This site on the mRNA-degrading endonuclease toxin of a Streptosporangiaceae MazEF toxin-antitoxin module posed a mixed chemical problem: a binder had to accommodate a partly hydrophobic helix, the backbone of an exposed strand and an acidic tail. All structures and binding effects described here were computed, and none is an experimental measurement.

Target sequence: MSPGDVWIVKHPVYGSEQVVLLSGALYNRQARVVFAAPVRTLVDSQGYSVPLSRGGYAAIDSMRMLAREDLIEQAGRLEEMDVTQIKIVLSVIFDLDID

Starting minibinder, 81 residues: GEFPEDERDYPLRVRRDGERVRVLRAEAAPGTALLTLVVEDERGEEVRLRFVAPVPDEETFEELAEALARRVIVAAPRYLQ

Predicted structure:
């Protein structure tokens, strides 16, 4: 499990939803929870998101913690350019320096 | 001097030179949250990177564009080929 992996996960209202993992592979190996952003069909101009080459938007500032058992099925992986843009947005949201 | 040479929308000259790529400028369409960075790769080709974020005014656009550009020149070189 690594950043950019797309999963179908349990959702408390809709039964399931599509998310993209944000947390790193090393962290994910030992963690009880992972961090993921929902993949939306409609853009939210009041939030931070990345348009995905496969369609939809990764809503980065709507990220949440997911227990590992809530990951139902892997539904693919983003292209590396999409993953890079997501990491850039994450670093802006958290004000992380990568200079 | 004059204002930015390109007068379309929020044409901002956000120039940042990285080791293998550079950001030439940032653009935003009127009335949208879509921000585009125009990046020149090692081959001199222009690539457009798109981001969505709330941009209530020109000052926020400039700050966000600079924050993105600063990170693009480090993070993006491998993936802009």
């Amino acid at each position: 499990m690594s950043p950019g992996d797309v999963w179908i996960v349990k959702h408390p209202v809709y039964g399931s939803e599509q998310v993209v993992l944000l947390s790193g592979a090393l962290y994910n190996r030992q963690a009880r929870v992972v961090f993921a952003a929902p993949v939306r069909t409609l853009v939210d101009s009041q939030g931070y998101s990345v348009p995905l080459s496969r369609g939809g938007y990764a809503a980065i500032d709507s990220m949440r913690m997911l227990a590992r058992e809530d990951l139902i099925e892997q539904a693919g992986r983003l292209e590396e350019m999409d993953v890079t843009q997501i990491k850039i947005v994450l670093s802006v949201i958290f004000d992380l320096d990568i200079d | 001097g004059e204002f930015p040479e390109d007068e379309r929308d929020y044409p901002l000259r956000v120039r940042r030179d990285g080791e293998r790529v550079r950001v030439l400028r940032a653009e935003a369409a009127p009335g949208t949250a879509l921000l585009t960075l125009v990046v020149e790769d090692e081959r001199g080709e222009e690539v457009r990177l798109r981001f969505v974020a709330p941009v209530p005014d020109e000052e926020t656009f400039e700050e966000l564009a600079e924050a993105l550009a600063r990170r693009v020149i480090v993070a993006a070189p491998r993936y802009l080929q």

In the starting model, the binder's fourth strand paired with the target through a backbone hydrogen bond between binder V52 and target S49. The binder's helix lay against the target helix spanning E80 to V92 and reached the tail beyond it. Each trial was made from, and compared with, the best design so far.

The first trial, R71K, was predicted to be neutral and was not kept. From the binder's helix, R71 had contacted target I88, S91, V92 and I98, formed a salt bridge with D95, and hydrogen-bonded to S91 and the L96 backbone. Lysine retained only the contacts with S91 and V92 and the bond to L96, suggesting that arginine's fuller network was not essential.

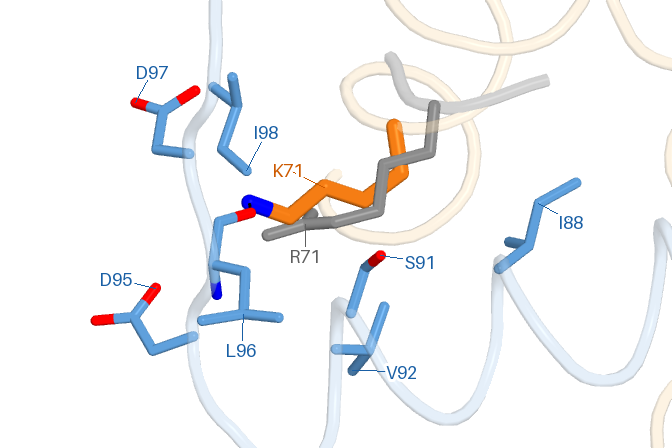
R71K beside target S91, D95 and L96, with the old side chain in gray, the new one in orange and target residues in blue. These views use one predicted model apiece and draw its polar contacts as dashes; the description keeps to bonds found in a majority of the models.

The second trial combined F51L+R71Y and ranked far lower. Binder F51, on the fourth strand, had rested against target Q85, I88 and V89, while R71 had reached the tail. The double variant could not be placed reliably on the target, so its contacts were unknown and the loss could not be divided between the substitutions.

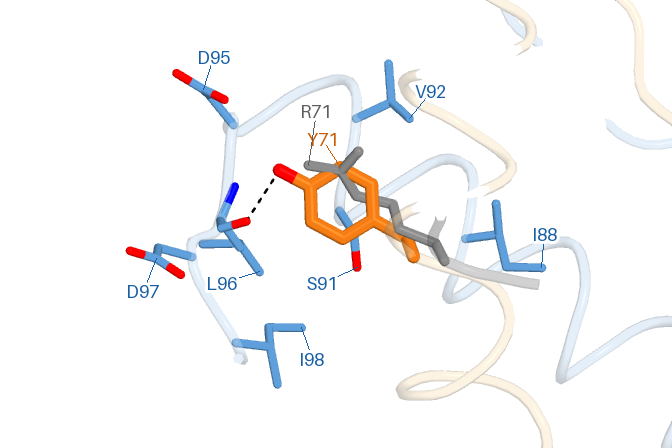
R71Y with target I88, S91, V92, D95 and L96.

R71L was predicted to bind worse. Leucine still touched target I88, S91 and I98 but could form neither hydrogen bonds nor a salt bridge. Since lysine had been tolerated, the position probably benefited from a positive charge or a donor able to reach the L96 backbone.

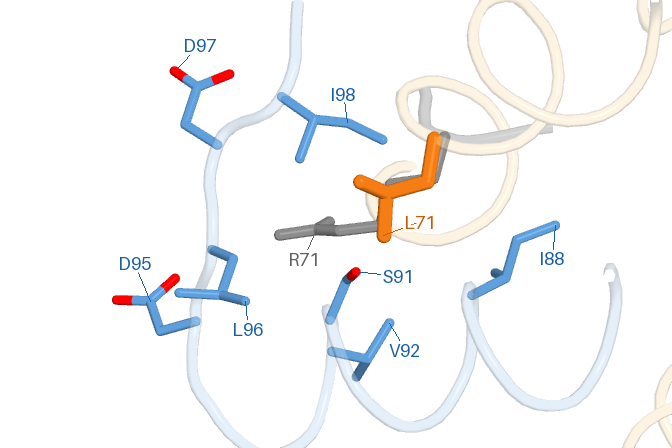
R71L near target I88, S91, L96 and I98.

With F51L alone, predicted affinity decreased. Leucine kept the contact with target V89 and added Y48 but lost Q85 and I88, and neighboring binder V52 lost its packing against S49 and Y57. The smaller side chain apparently filled the space beside the target helix less well.

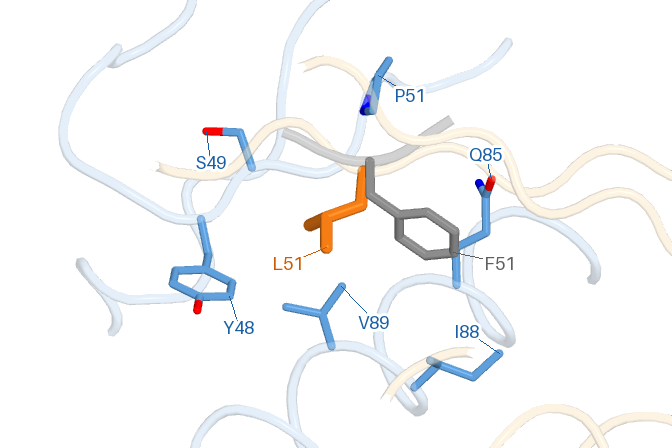
F51L among target Y48, Q85, I88 and V89.

L49F ranked far higher and became the best design so far. At this position on the fourth strand, leucine had touched only target M81, whereas phenylalanine reached both M81 and Q85. The broad ring plausibly covered more of the helix surface, where methionine and the aliphatic part of glutamine make suitable partners.

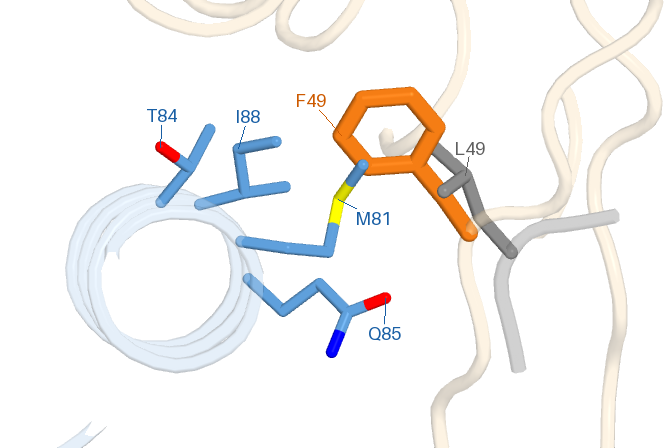
L49F alongside target M81, T84, Q85 and I88.

In the design now carrying F49, F51V was predicted to be strongly deleterious. Of phenylalanine's three target partners, valine reached only V89. Binder F49 picked up a contact with I88, but this evidently did not compensate for the missing bulk.

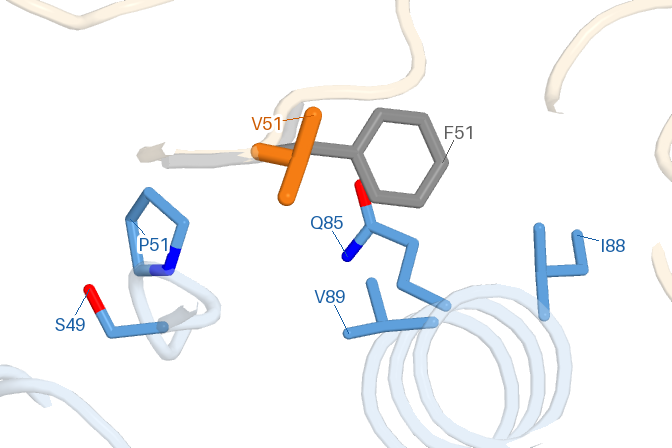
F51V with target Q85, I88 and V89.

A33L was predicted to be beneficial and was carried forward. Alanine, on the binder's third strand, had touched target S45, but leucine made no persistent target contact. Instead, binder A29 and T32 met S45, with T32 hydrogen-bonding to its backbone, while R71 lost its salt bridge to D95 and the binder's helix lost contact with I98. The gain may have been indirect, through a repositioning of the segment around T32.

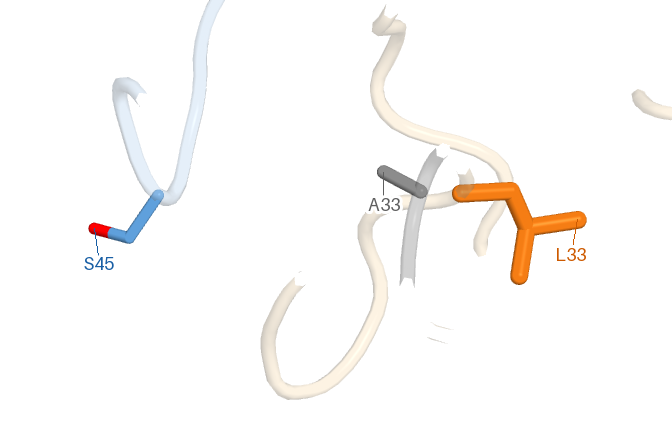
A33L near target S45.

E7Q left the ranking essentially unchanged and was dropped. Neither side chain engaged the target from this binder loop, consistent with the charge there mattering little.

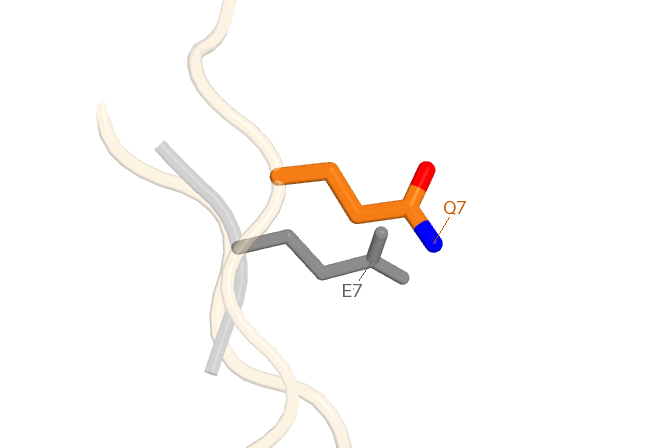
E7Q, with no target residue near enough to be drawn.

A53H ranked worse. Histidine preserved alanine's contact with target Y48 and added a hydrogen bond to it, but binder P54 lost Y48 and binder A29 lost S45. The larger side chain may have crowded the fourth strand where it met the target loop.

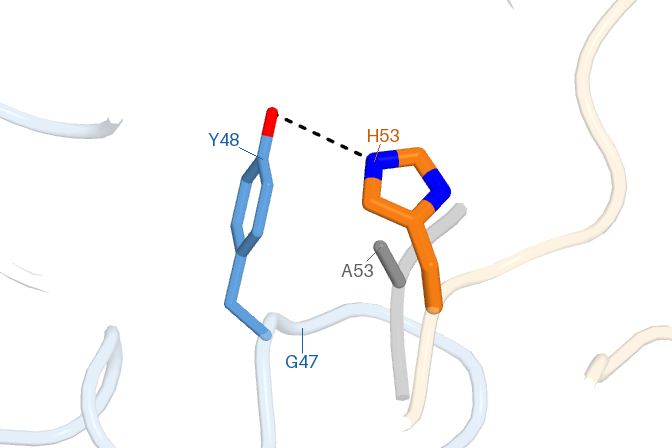
A53H next to target G47 and Y48.

Predicted affinity decreased with F51Y. Tyrosine kept all of phenylalanine's target partners, added V50 and hydrogen-bonded to the Q85 backbone, although binder V52 lost its packing against S49. The contacts did not readily explain the result; burying a hydroxyl may have cost more than the new bond returned.

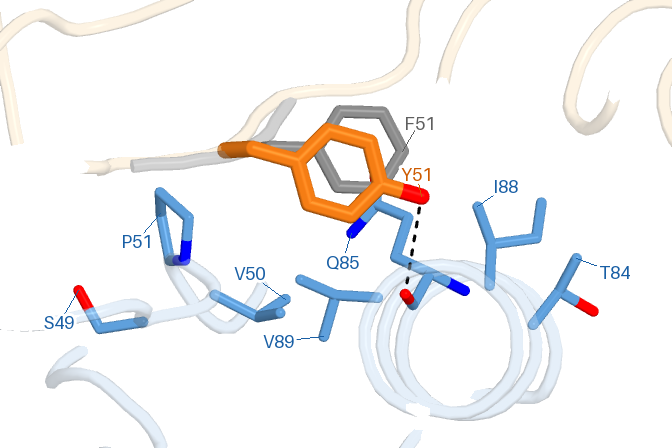
F51Y surrounded by target V50, Q85, I88 and V89.

L33A+Y79F was predicted to be deleterious. Restoring alanine brought back its contact with target S45 and the R71 salt bridge to D95, but removed the contacts of binder A29 and T32 with S45. On the binder's helix, Y79 had by now been lying against target M81 and T84 and hydrogen-bonding to T84; phenylalanine kept that packing and added E80 but lost the bond. Reversing the beneficial A33L could by itself have explained the decline, leaving the value of the hydroxyl unresolved.

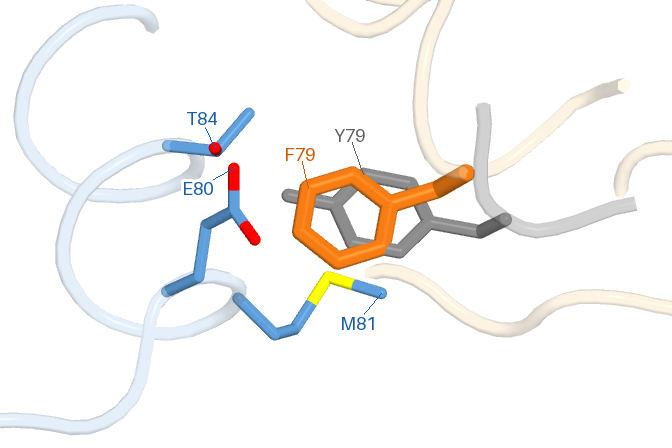
Y79F beside target E80, M81 and T84.

R78E ranked about the same and was not adopted. Arginine, on the binder's helix, had formed a salt bridge with target E80 and a hydrogen bond to T84. Glutamate held no lasting contact, while binder Y79 gained a hydrogen bond to the E80 backbone. The arginine's interactions therefore seemed dispensable.

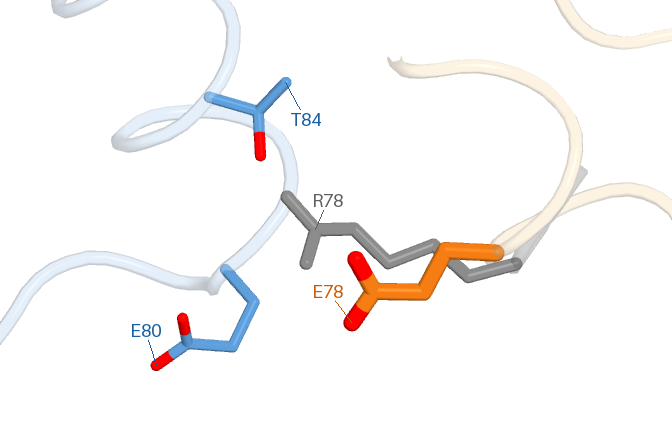
R78E with target E80 and T84.

R70Y was likewise predicted to be neutral and was set aside. Although R70, on the binder's helix, had formed a salt bridge with target D99 in the starting design, it no longer engaged the target at this stage, and neither did tyrosine.

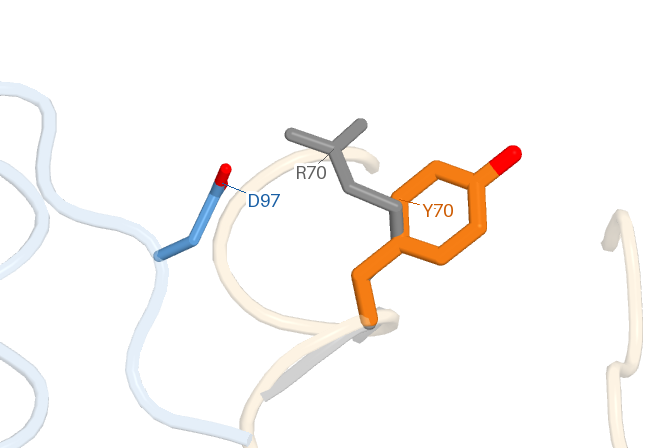
R70Y near target D97.

E19L+A67D was predicted to bind better and became the best design so far. Binder position 19, in a loop, stayed out of contact with the target, and position 67, on the helix, only grazed target V92 as either alanine or aspartate. Binder V52 lost its contact with V43. These observations did not account for the gain, and neither substitution was tested alone.

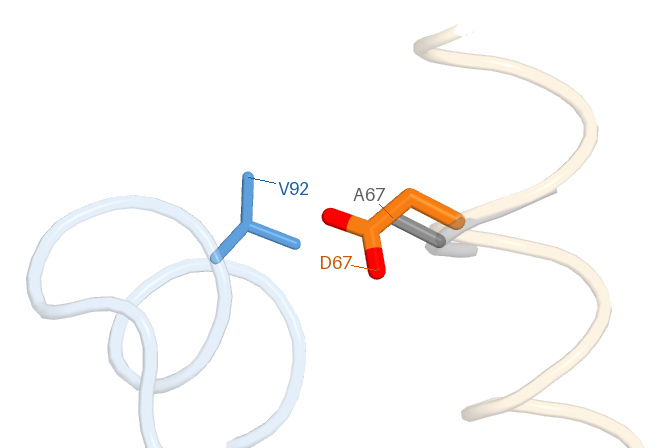
A67D beside target V92.

F51N ranked lower. Asparagine touched target V89 but not Q85 or I88, and a recovered salt bridge between binder R71 and target D95 did not offset the loss. A small polar amide appeared poorly suited to this largely nonpolar space.

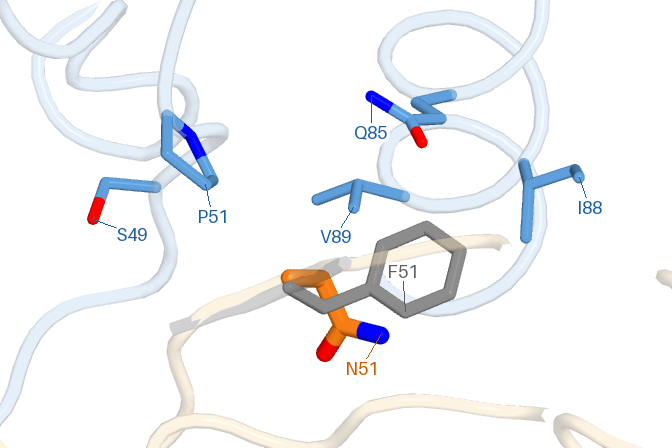
F51N among target Q85, I88 and V89.

R78E, tried again with L19 and D67 in place, had little effect on predicted affinity and was not kept. The salt bridge to target E80 disappeared and glutamate made no stable contact in its place, again suggesting that this ion pair contributed little.

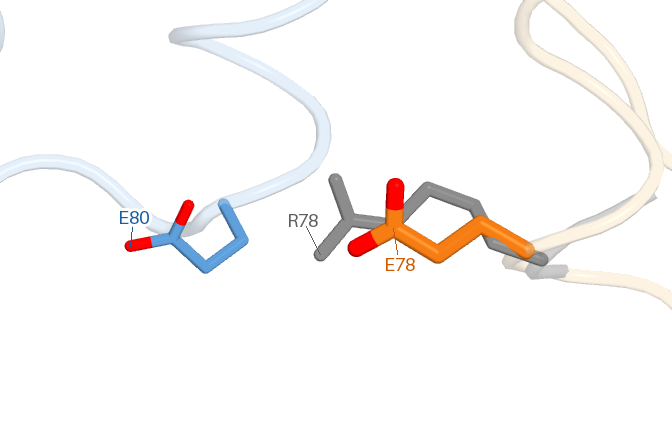
R78E near target E80.

The best design overall carried E19L+A33L+L49F+A67D. It ranked far higher than the starting design, and its interface was predicted with confidence.

Final sequence: GEFPEDERDYPLRVRRDGLRVRVLRAEAAPGTLLLTLVVEDERGEEVRFRFVAPVPDEETFEELAEDLARRVIVAAPRYLQ

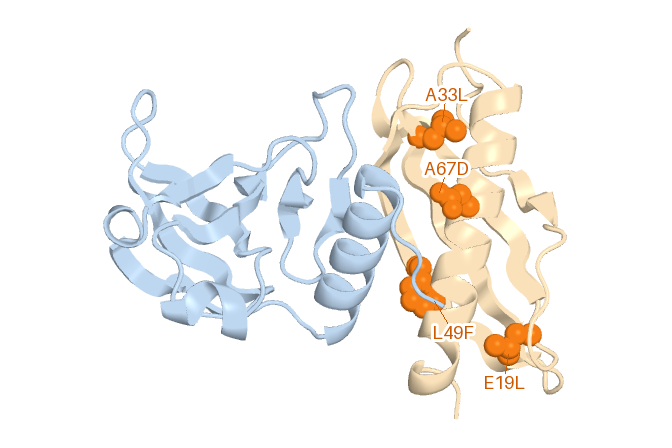
The final complex, with the target in pale blue, the binder in pale orange and the substituted side chains as orange spheres.

Taken together, the predictions favored an interface built on the binder's fourth strand, with F49 covering target M81 and Q85 and F51 set against Q85, I88 and V89. Position 51 was demanding: smaller aliphatic residues, asparagine and even tyrosine all ranked below phenylalanine. Further along, binder V52 paired with the target S49 backbone and P54 lay against Q46, G47 and Y48, though neither was varied. Between them, alanine was preferred to the bulkier histidine at position 53.

On the binder's helix, the predictions favored arginine or lysine over leucine at position 71, within hydrogen-bonding reach of the target L96 backbone, and an aromatic ring at position 79 covered target M81 and T84. Leucine at position 33 and the pair L19 and D67 were favored without direct contacts to explain them. Salt bridges to target E80 and D95 appeared optional. The changes to avoid were a smaller or more polar side chain at position 51, a purely hydrophobic one at position 71, and added hydrogen bonds that came at the expense of neighboring packing.